User: The target is an HdeA/HdeB family chaperone from an unclassified Rhizobium, possibly just one domain of it: MRKAIATLGFGILMAVSTQSHAEVLDMSTLKCSDTANWSEDEAGLVMFWMHGYYGGKAEDTRVDFDAITAVAGKLSEACAANPEVGLMTALKSVVGE
The starting antibody Fv is: VH: DVQLQESGPSLVKPSQTLSLTCSVTGDSPFHFLKSWIRKFPGNRLEYMGYVFFGDITFYNPSLKSRISITRDTSKNQYYLDLNSVTTEDTATYYCANSLLKYWGQGTLVTVSA VL: DIVLTQSPATLSVTPGNSVSLSCRASQSVGKYLHWYQQKSHESPRLLIKYASELESGIPSRFRGRGRGTRFRLSINSVETEDFGMYFCQQSLSLPSTFGGGTKLEIK

Predicted starting complex, target first:
């Protein structure tokens, strides 16, 4: 788990870098099409993060794995329909459904 | 197009391990949960378990000591091992993606001496 | 485990007529109830998700309703391609469980 999370953070969510310190990815810069070559682990990590992001806005400390899976499925459909839309825009459209 | 396809032996002897492979093409990375389901003679469906991103698994308690679900994401393959089978394990075995939207064609496995 | 009871076990219908299939859960599953069709020698096909959401590509003559413990699948003006088995499935509580099915057959 810890090793996979670190690999995902460096391999997918970050621009390629040889820097000796952690890199920052602004999630608002991603489009749906950017996710096409993600692994399941990378997609899952991002969805886990997004669950925490929206839960944090509501001060909700619970993790609902079924909700994460359901939202991920809806996001997949939305992104297939509109590959050029911003990922965060697509996510907002499916959250709460 | 999303395709899931089960492969493995169609006949297994009692006490042996049943091993099946699910090969997946075209699925979204956001379908990061793969499930195994079986259908017994008489149309009864049983959810067997899943493997989730990070190799997190769930196994139906009815199978807990006998079942193992693993994956190799570099090959897009998902594996079912069911140990110590009996004739009661005769069923059609399916793999399915997240939300059970796409299913494989199913493979009939008969357990008999 | 949550038990799903489907009724009737068999439903005979002339094409063009409408039908309703029942699924009852032994305890509340909220809206986490899904409907599948399975024809002979085919894999299950998802029809309705989350009690009432029509899956993409499924004809609008299929409609789901319900919440909690009582759910129905309606098929308006049954077509010949609709004959086969119908299963409900709950995804709220692990292990996920399926109903025993309703066979829709030609009268």
């Amino acid at each position: 788990m810890r090793k996979a999370i670190a690999t995902l953070g460096f391999g997918i969510l970050m621009a390629v870098s040889t820097q000796s310190h952690a890199e920052v990815l602004d999630m608002s810069t991603l489009k749906c099409s950017d996710t096409a070559n993600w692994s399941e682990d990378e997609a899952g990590l991002v969805m886990f993060w997004m669950h925490g992001y929206y839960g944090g806005k509501a001060e909700d400390t619970r993790v609902d794995f079924d909700a994460i899976t359901a939202v991920a499925g809806k996001l997949s459909e939305a992104c297939a329909a509109n590959p050029e839309v911003g990922l965060m825009t697509a996510l907002k459209s499916v959250v709460g459904e | 197009d999303v395709q899931l396809q089960e492969s493995g032996p169609s006949l297994v002897k009692p006490s042996q391990t049943l091993s099946l492979t699910c090969s997946v093409t075209g699925d979204s990375p956001f379908h990061f949960l793969k499930s195994w389901i079986r259908k017994f003679p008489g149309n009864r469906l049983e959810y067997m378990g899943y493997v989730f991103f990070g190799d997190i698994t769930f196994y139906n308690p009815s199978l807990k000591s006998r079942i193992s679900i693993t994956r190799d994401t570099s090959k897009n393959q998902y594996y079912l091992d069911l140990n110590s089978v009996t004739t009661e394990d005769t069923a059609t075995y399916y793999c399915a993606n997240s939300l059970l939207k796409y299913w494989g064609q199913g493979t009939l496995v008969t357990v008999s001496a | 485990d949550i038990v799903l009871t489907q009724s009737p076990a068999t439903l005979s219908v002339t094409p063009g007529n409408s039908v309703s299939l029942s699924c009852r859960a032994s305890q509340s599953v909220g809206k986490y109830l899904h409907w599948y069709q399975q024809k002979s020698h085919e894999s299950p096909r998802l029809l309705i998700k989350y009690a009432s959401e029509l899956e993409s590509g499924i004809p609008s003559r299929f409609r789901g309703r319900g919440r909690g413990t009582r759910f129905r699948l309606s098929i308006n003006s049954v077509e010949t391609e609709d004959f086969g088995m119908y299963f409900c499935q709950q995804s709220l509580s692990l292990p996920s469980t399926f109903g025993g099915g309703t066979k829709l057959e030609i009268k």
Where does it sit?

Advisor: On a mostly helical surface, where hydrophobic Trp38, Met47 and Phe65 lie near acidic Glu40, Asp41 and Asp66. All structures and binding effects here are computed, not measured. Numbering is sequential along each chain. Antibody residues are marked VH or VL, and unmarked ones are the target's.

User: VH Ser28 hydrogen-bonds to Ser76, VH Phe30 packs among Thr35, Trp38, Ala43, Met47, Ala72 and Leu75, and VL Ser91 grazes Asp66. Gain, loss or no change from VH serine 28 to asparagine, VH phenylalanine 30 to tryptophan and VL serine 91 to arginine?

Advisor: No change is predicted, so the start stays. VH Asn28 keeps the hydrogen bond, VH Trp30 adds Ser76 and Leu87, and VL Arg91 pairs with Asp66. Losing the salt bridge from VL Lys49 to Glu77 may offset these additions.

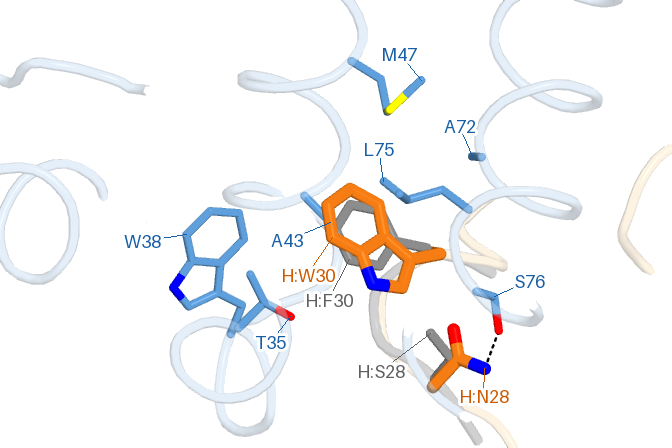
VH phenylalanine 30 to tryptophan and serine 28 to asparagine near Trp38, Met47 and Ser76, with old side chains gray, new ones orange and target residues blue. Here and below, any dashes link polar atoms that lie close in one sampled model; the text counts only contacts that most of the models share.

User: VH Pro29 rests on Trp38. Is binding worse with VH proline 29 to leucine, VH serine 28 to asparagine and VL serine 91 to threonine?

Advisor: Yes, it is predicted to be worse, with no reliable placement on the target. Proline's rigidity may shape CDR-H1, but the cause is not isolated.

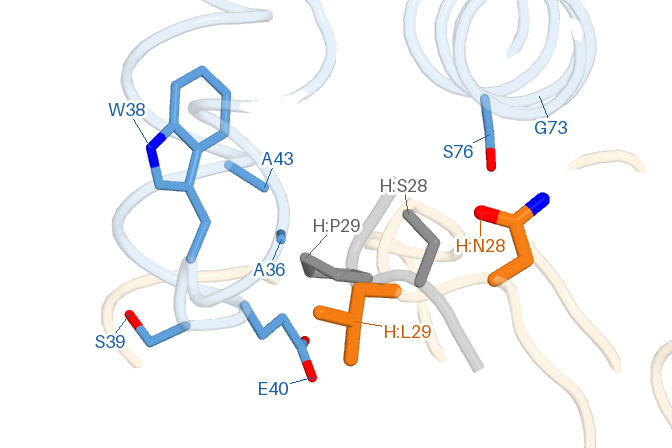
VH proline 29 to leucine and serine 28 to asparagine, with Trp38 and Ser76.

User: VH His31 skims Glu40, Gly73 and Ser76, and VH Phe52 lies against Phe65. Can I order VH phenylalanine 30 to tryptophan, histidine 31 to isoleucine and phenylalanine 52 to alanine without losing binding?

Advisor: No, predicted binding drops, and the pose is uncertain. Alanine may be too small to cover Phe65.

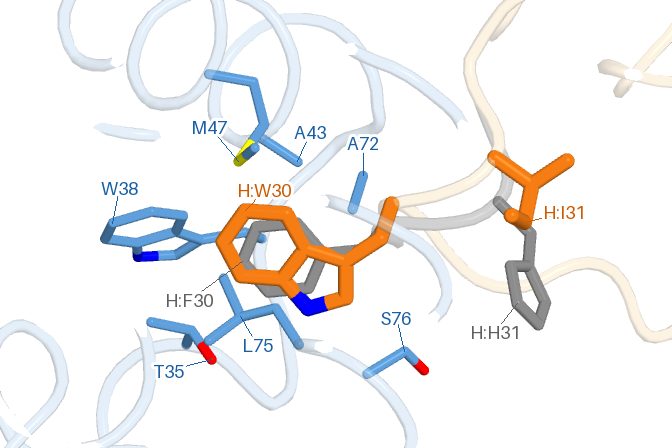
VH phenylalanine 30 to tryptophan and histidine 31 to isoleucine, with Trp38, Met47 and Ser76.

User: VH Lys34 pairs with Glu40, and VH Gly54 makes a backbone hydrogen bond to Asp41. Gain, loss or no change from VH phenylalanine 30 to tryptophan, lysine 34 to arginine and glycine 54 to leucine?

Advisor: A predicted gain, making this the best design so far. The pose shifts, and VH Trp30 gives up Met47 and Leu75. VH Arg34 keeps the salt bridge, VH Leu54 keeps the backbone bond while packing against Asp41 and Leu45, and VH Leu33 and VH Tyr50 reach Phe65. The added hydrophobic coverage may help, though no single substitution can take credit.

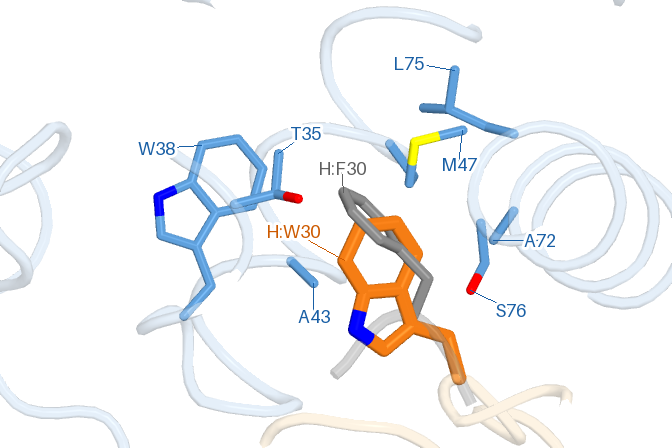
VH phenylalanine 30 to tryptophan, with Thr35, Trp38, Ala43 and Ala72.

User: VH Ser28 now grazes Gly73, VH Phe52 meets Phe65, and VH Phe53 covers Gly44, Leu45 and Phe48. Is binding worse with VH serine 28 to histidine, phenylalanine 52 to glycine and phenylalanine 53 to serine?

Advisor: Yes, much worse by prediction, with no dependable pose. Removing both rings probably strips CDR-H2 of much of its hydrophobic surface.

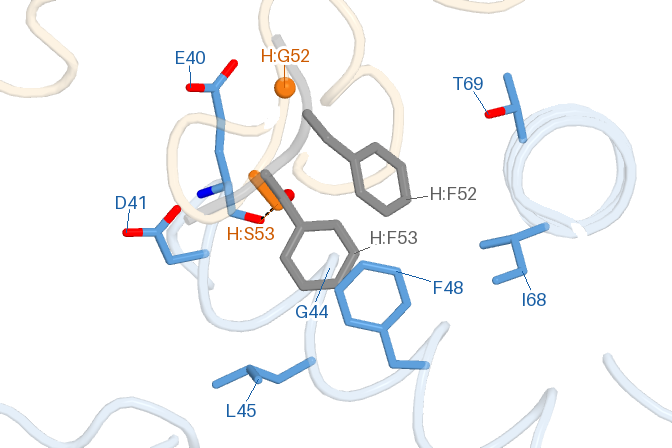
VH phenylalanine 52 to glycine and phenylalanine 53 to serine, with Gly44, Leu45 and Phe48.

User: VH Phe32 nestles among Glu40, Ala43, Gly44, Met47, Ile68, Thr69 and Ala72. Can I safely order VH phenylalanine 32 to serine?

Advisor: No, predicted binding falls sharply, and no convincing pose remains. This substitution stands alone, so the ring looks like an anchor, filling a largely nonpolar hollow that small, polar serine cannot.

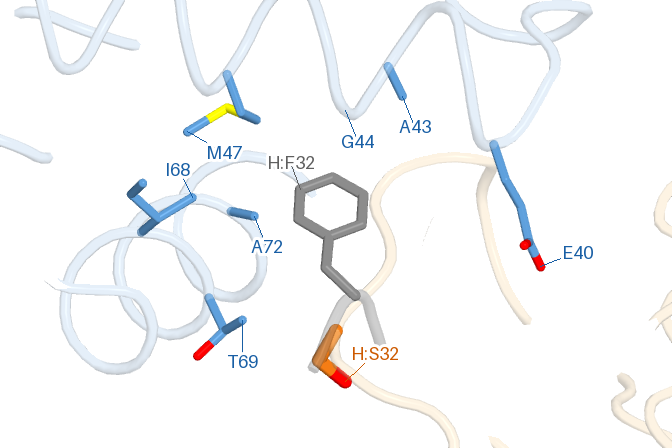
VH phenylalanine 32 to serine, with Ala43, Gly44, Met47, Ile68 and Ala72.

User: VH Pro29 now touches Ser76, and VH Leu54 holds Asp41 and Leu45. Gain, loss or no change from VH serine 28 to proline, proline 29 to leucine and leucine 54 to valine?

Advisor: A large predicted loss, with the placement unresolved. Moving the proline may distort CDR-H1, and shorter valine may miss Leu45.

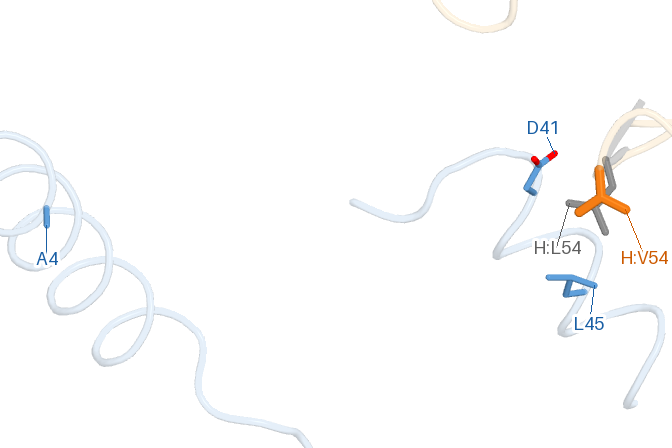
VH leucine 54 to valine, with Asp41 and Leu45.

User: VL Tyr32 brushes Arg62 and Asp64. Is binding worse with VL tyrosine 32 to aspartate, VH phenylalanine 53 to histidine and VH leucine 54 to arginine?

Advisor: Yes, it is predicted to be far worse, without a trustworthy pose. Polar replacements plausibly suit the patch around Leu45 and Phe48 poorly, even with acidic Asp41 nearby.

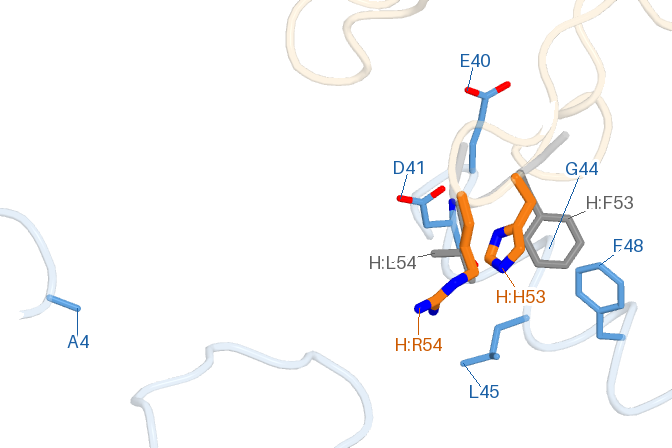
VH phenylalanine 53 to histidine and leucine 54 to arginine, with Asp41, Leu45 and Phe48.

User: VH Leu99 packs against Asp66 and bonds to it through the backbone. Can I order VH leucine 99 to alanine, serine 28 to asparagine and phenylalanine 52 to isoleucine without losing binding?

Advisor: Yes, predicted binding holds steady, though the best design so far stays. VH Ile52 still meets Phe65, while VH Ala99 has no lasting contact. Apparently VH 52 need not be aromatic, and VH Leu99 is dispensable here.

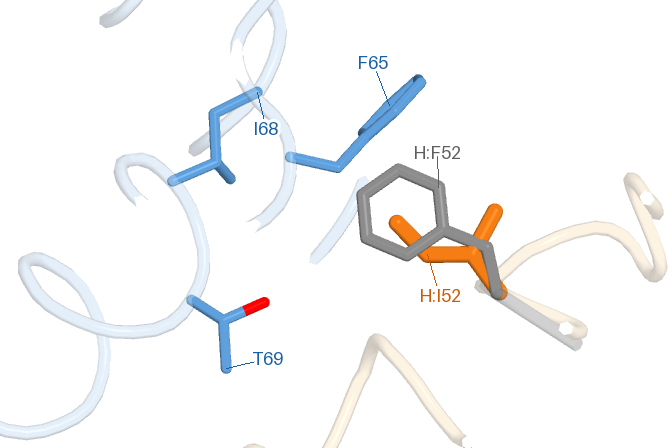
VH phenylalanine 52 to isoleucine, with Phe65, Ile68 and Thr69.

User: Gain, loss or no change from VL tyrosine 32 to threonine alone, given its light touch on Arg62 and Asp64?

Advisor: A predicted loss. Threonine makes no steady contact, the pose shifts, and VH Leu33 leaves Phe65 and Asp66. The tyrosine may help orient the antibody despite touching so little.

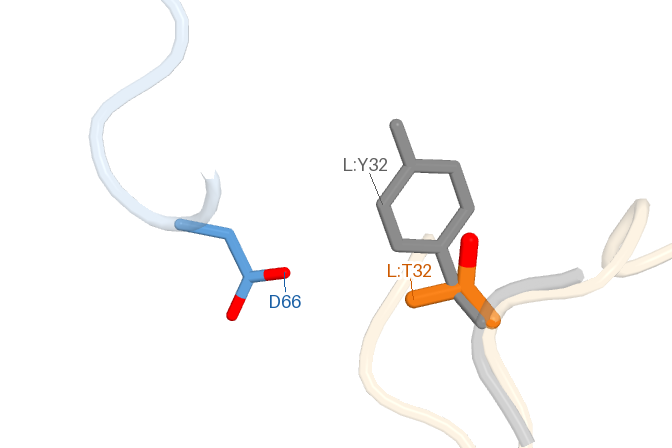
VL tyrosine 32 to threonine, with Asp66, the old binder laid onto the new pose.

User: VL Ser91 only skims Asp66. Is binding worse with just VL serine 91 to arginine?

Advisor: No, it is predicted to be better, and this becomes the best design so far. Arginine packs against Asp66 and forms a salt bridge. Its reach and positive charge likely explain the gain, which was not apparent in the earlier combination.

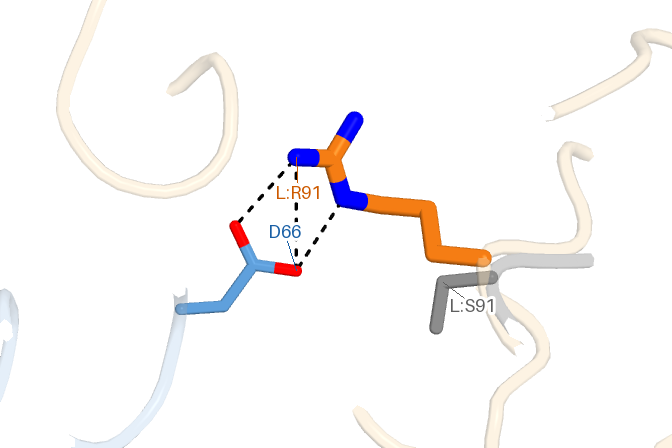
VL serine 91 to arginine, with Asp66.

User: VH His31 grazes Glu40 and Thr69, VH Phe52 meets Phe65, and VH Lys101 has no stable contact now. Can I safely order VH histidine 31 to proline, phenylalanine 52 to leucine and lysine 101 to glutamate?

Advisor: Yes, binding is expected to improve, and all three carry forward. VH Pro31 packs against Glu40, VH Leu52 keeps Phe65, and VH Phe53 trades Leu45 and Phe48 for Phe65. Proline may stiffen the loop, but the contributions cannot be separated, and VH Glu101 has no steady target partner.

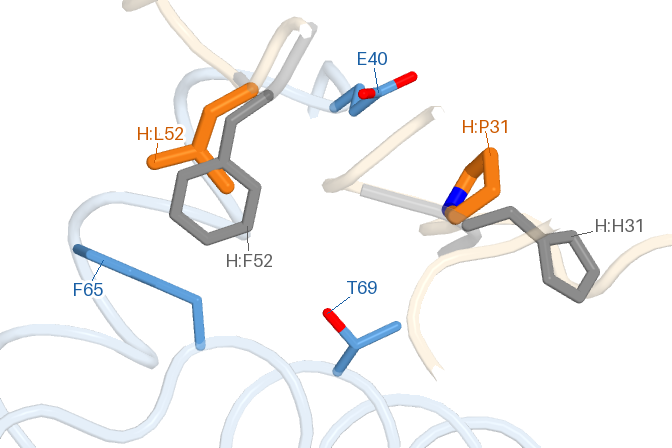
VH histidine 31 to proline and phenylalanine 52 to leucine, with Glu40, Phe65 and Thr69.

User: VH Ser28 still grazes Gly73. Gain, loss or no change from VH serine 28 to asparagine by itself?

Advisor: No change is predicted, and it is not kept. Asparagine finds no lasting partner, and VH Pro29 leaves Ser76, suggesting this edge contributes little.

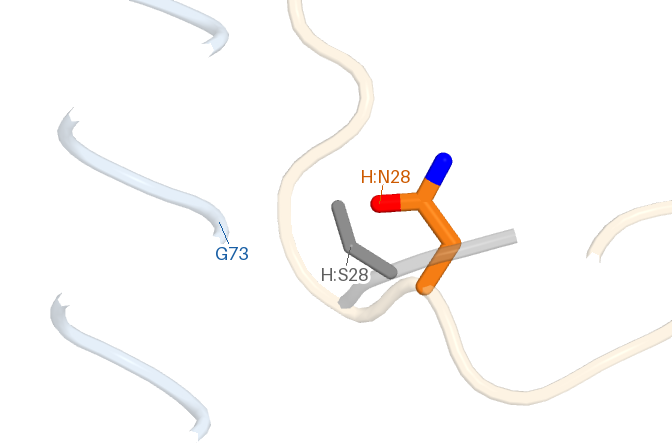
VH serine 28 to asparagine, with Gly73.

User: VL Gly30 has no steady contact. Is binding worse with VL glycine 30 to aspartate?

Advisor: No, it is predicted to be equivalent, so glycine stays. Aspartate forms a salt bridge with Arg62, perhaps too exposed to water to add much.

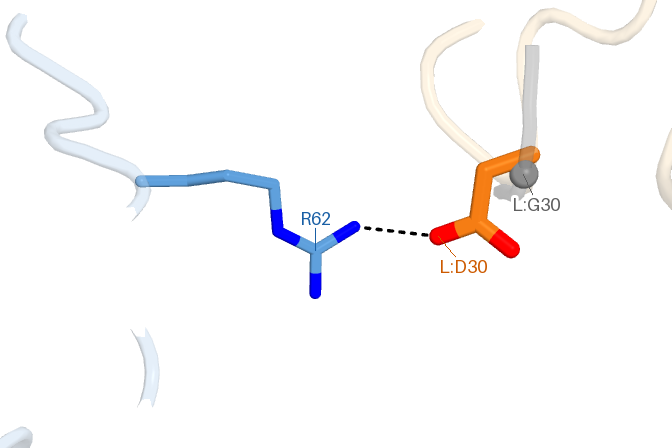
VL glycine 30 to aspartate, with Arg62.

User: VH Phe32 fills its hollow, while VH Leu99 and VL Arg91 meet Asp66. Can I order VH phenylalanine 32 to tyrosine, VH leucine 99 to proline and VL arginine 91 to lysine without losing binding?

Advisor: No, a large drop is predicted. VL Lys91 keeps the salt bridge, but VH Tyr32 merely brushes Glu40 and Thr69, and VH Pro99 leaves Asp66. The hollow may have no room for a hydroxyl, though proline could also disturb CDR-H3.

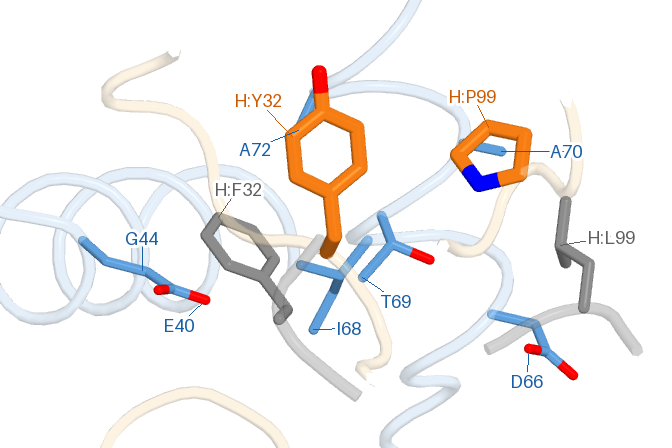
VH phenylalanine 32 to tyrosine and leucine 99 to proline, with Glu40, Asp66 and Thr69.

User: VH Pro31 and VH Arg34 engage Glu40, and VH Leu52 touches Phe65. Gain, loss or no change from VH proline 31 to serine, arginine 34 to lysine and leucine 52 to methionine?

Advisor: A large predicted loss. The pose shifts, and although VH Met52 retains Phe65, VH Ser31 and VH Lys34 only graze Glu40. That looser hold may be responsible, but lysine made the salt bridge in the starting design, so context seems to matter.

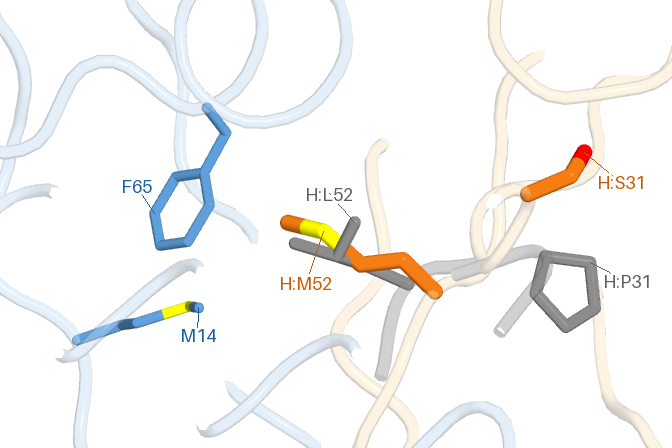
VH proline 31 to serine and leucine 52 to methionine, with Met14 and Phe65, the old binder laid onto the new pose.

User: VH Leu52 and VH Phe53 share Phe65, and VL Arg91 pairs with Asp66. Is binding worse with VH leucine 52 to alanine, VH phenylalanine 53 to leucine and VL arginine 91 to threonine?

Advisor: Yes, far worse by prediction, with no credible pose. Smaller side chains probably uncover Phe65, and threonine cannot form the salt bridge.

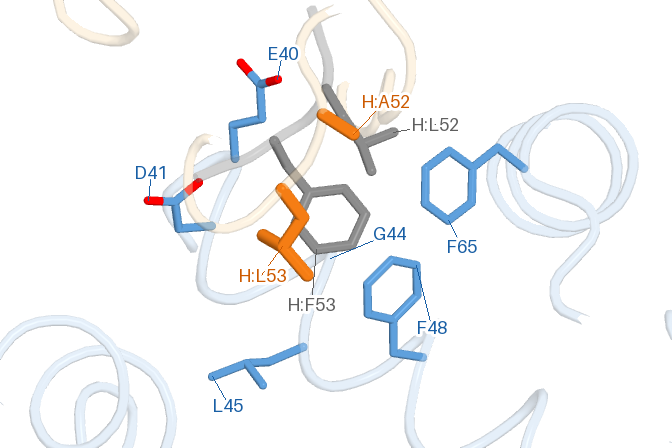
VH leucine 52 to alanine and phenylalanine 53 to leucine, with Gly44, Phe48 and Phe65.

User: VH Trp30 covers Thr35, Trp38, Ala43, Ala72 and Ser76, VH Tyr50 skims Phe65, and VH Phe53 touches Gly44 and Phe65. Can I safely order VH tryptophan 30 to glutamine, tyrosine 50 to alanine and phenylalanine 53 to lysine?

Advisor: No, predicted binding drops steeply. VH Gln30 leaves its patch for Glu40, VH Ala50 loses contact, and VH Phe32 slips off Glu40 and Ala43. VH Lys53 gains a salt bridge to Glu40, which apparently cannot replace the aromatic packing.

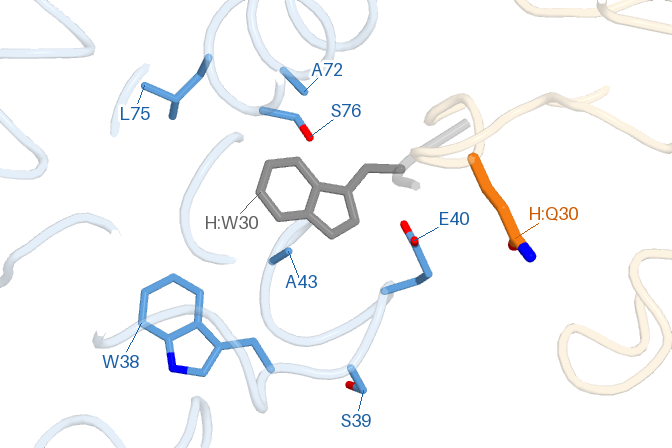
VH tryptophan 30 to glutamine, with Trp38, Glu40 and Ala72.

User: Which design is best overall?

Advisor: The one carrying VH Trp30, Pro31, Arg34, Leu52, Leu54 and Glu101, with VL Arg91: VH: DVQLQESGPSLVKPSQTLSLTCSVTGDSPWPFLRSWIRKFPGNRLEYMGYVLFLDITFYNPSLKSRISITRDTSKNQYYLDLNSVTTEDTATYYCANSLLEYWGQGTLVTVSA VL: DIVLTQSPATLSVTPGNSVSLSCRASQSVGKYLHWYQQKSHESPRLLIKYASELESGIPSRFRGRGRGTRFRLSINSVETEDFGMYFCQQRLSLPSTFGGGTKLEIK
It is predicted to bind far better than the start, with a confidently modelled interface.

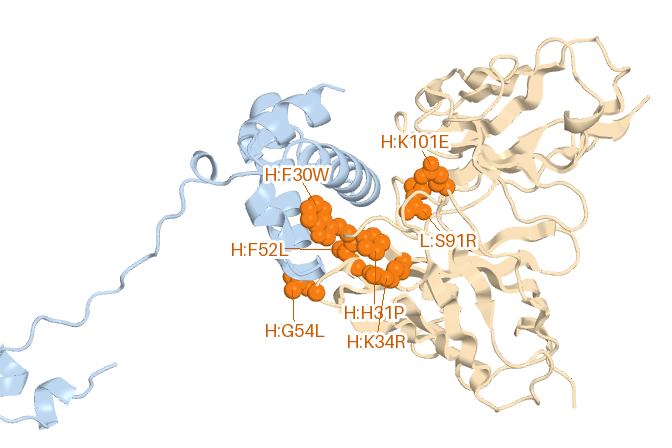
The final complex, with the target pale blue, the binder pale orange and side chains that differ from the start as orange spheres.

User: What does this target want from a binder?

Advisor: The predictions favor a hydrophobic core with positive charges beside it. Single substitutions support phenylalanine at VH 32 in the hollow by Met47 and Ile68, arginine at VL 91 against Asp66, and tyrosine at VL 32 near Arg62.

Combined substitutions suggest an aromatic at VH 30 by Trp38, leucine or a similar hydrophobe at VH 52 against Phe65, phenylalanine at VH 53 over Gly44, and leucine at VH 54 by Leu45. The best design also has prolines at VH 29 and 31, and arginines at VH 34 and 71 facing the acidic stretch of Glu40 and Asp41.

The predictions argue against shrinking the core side chains or making them polar, even to gain a salt bridge, and show no benefit from asparagine at VH 28 or aspartate at VL 30.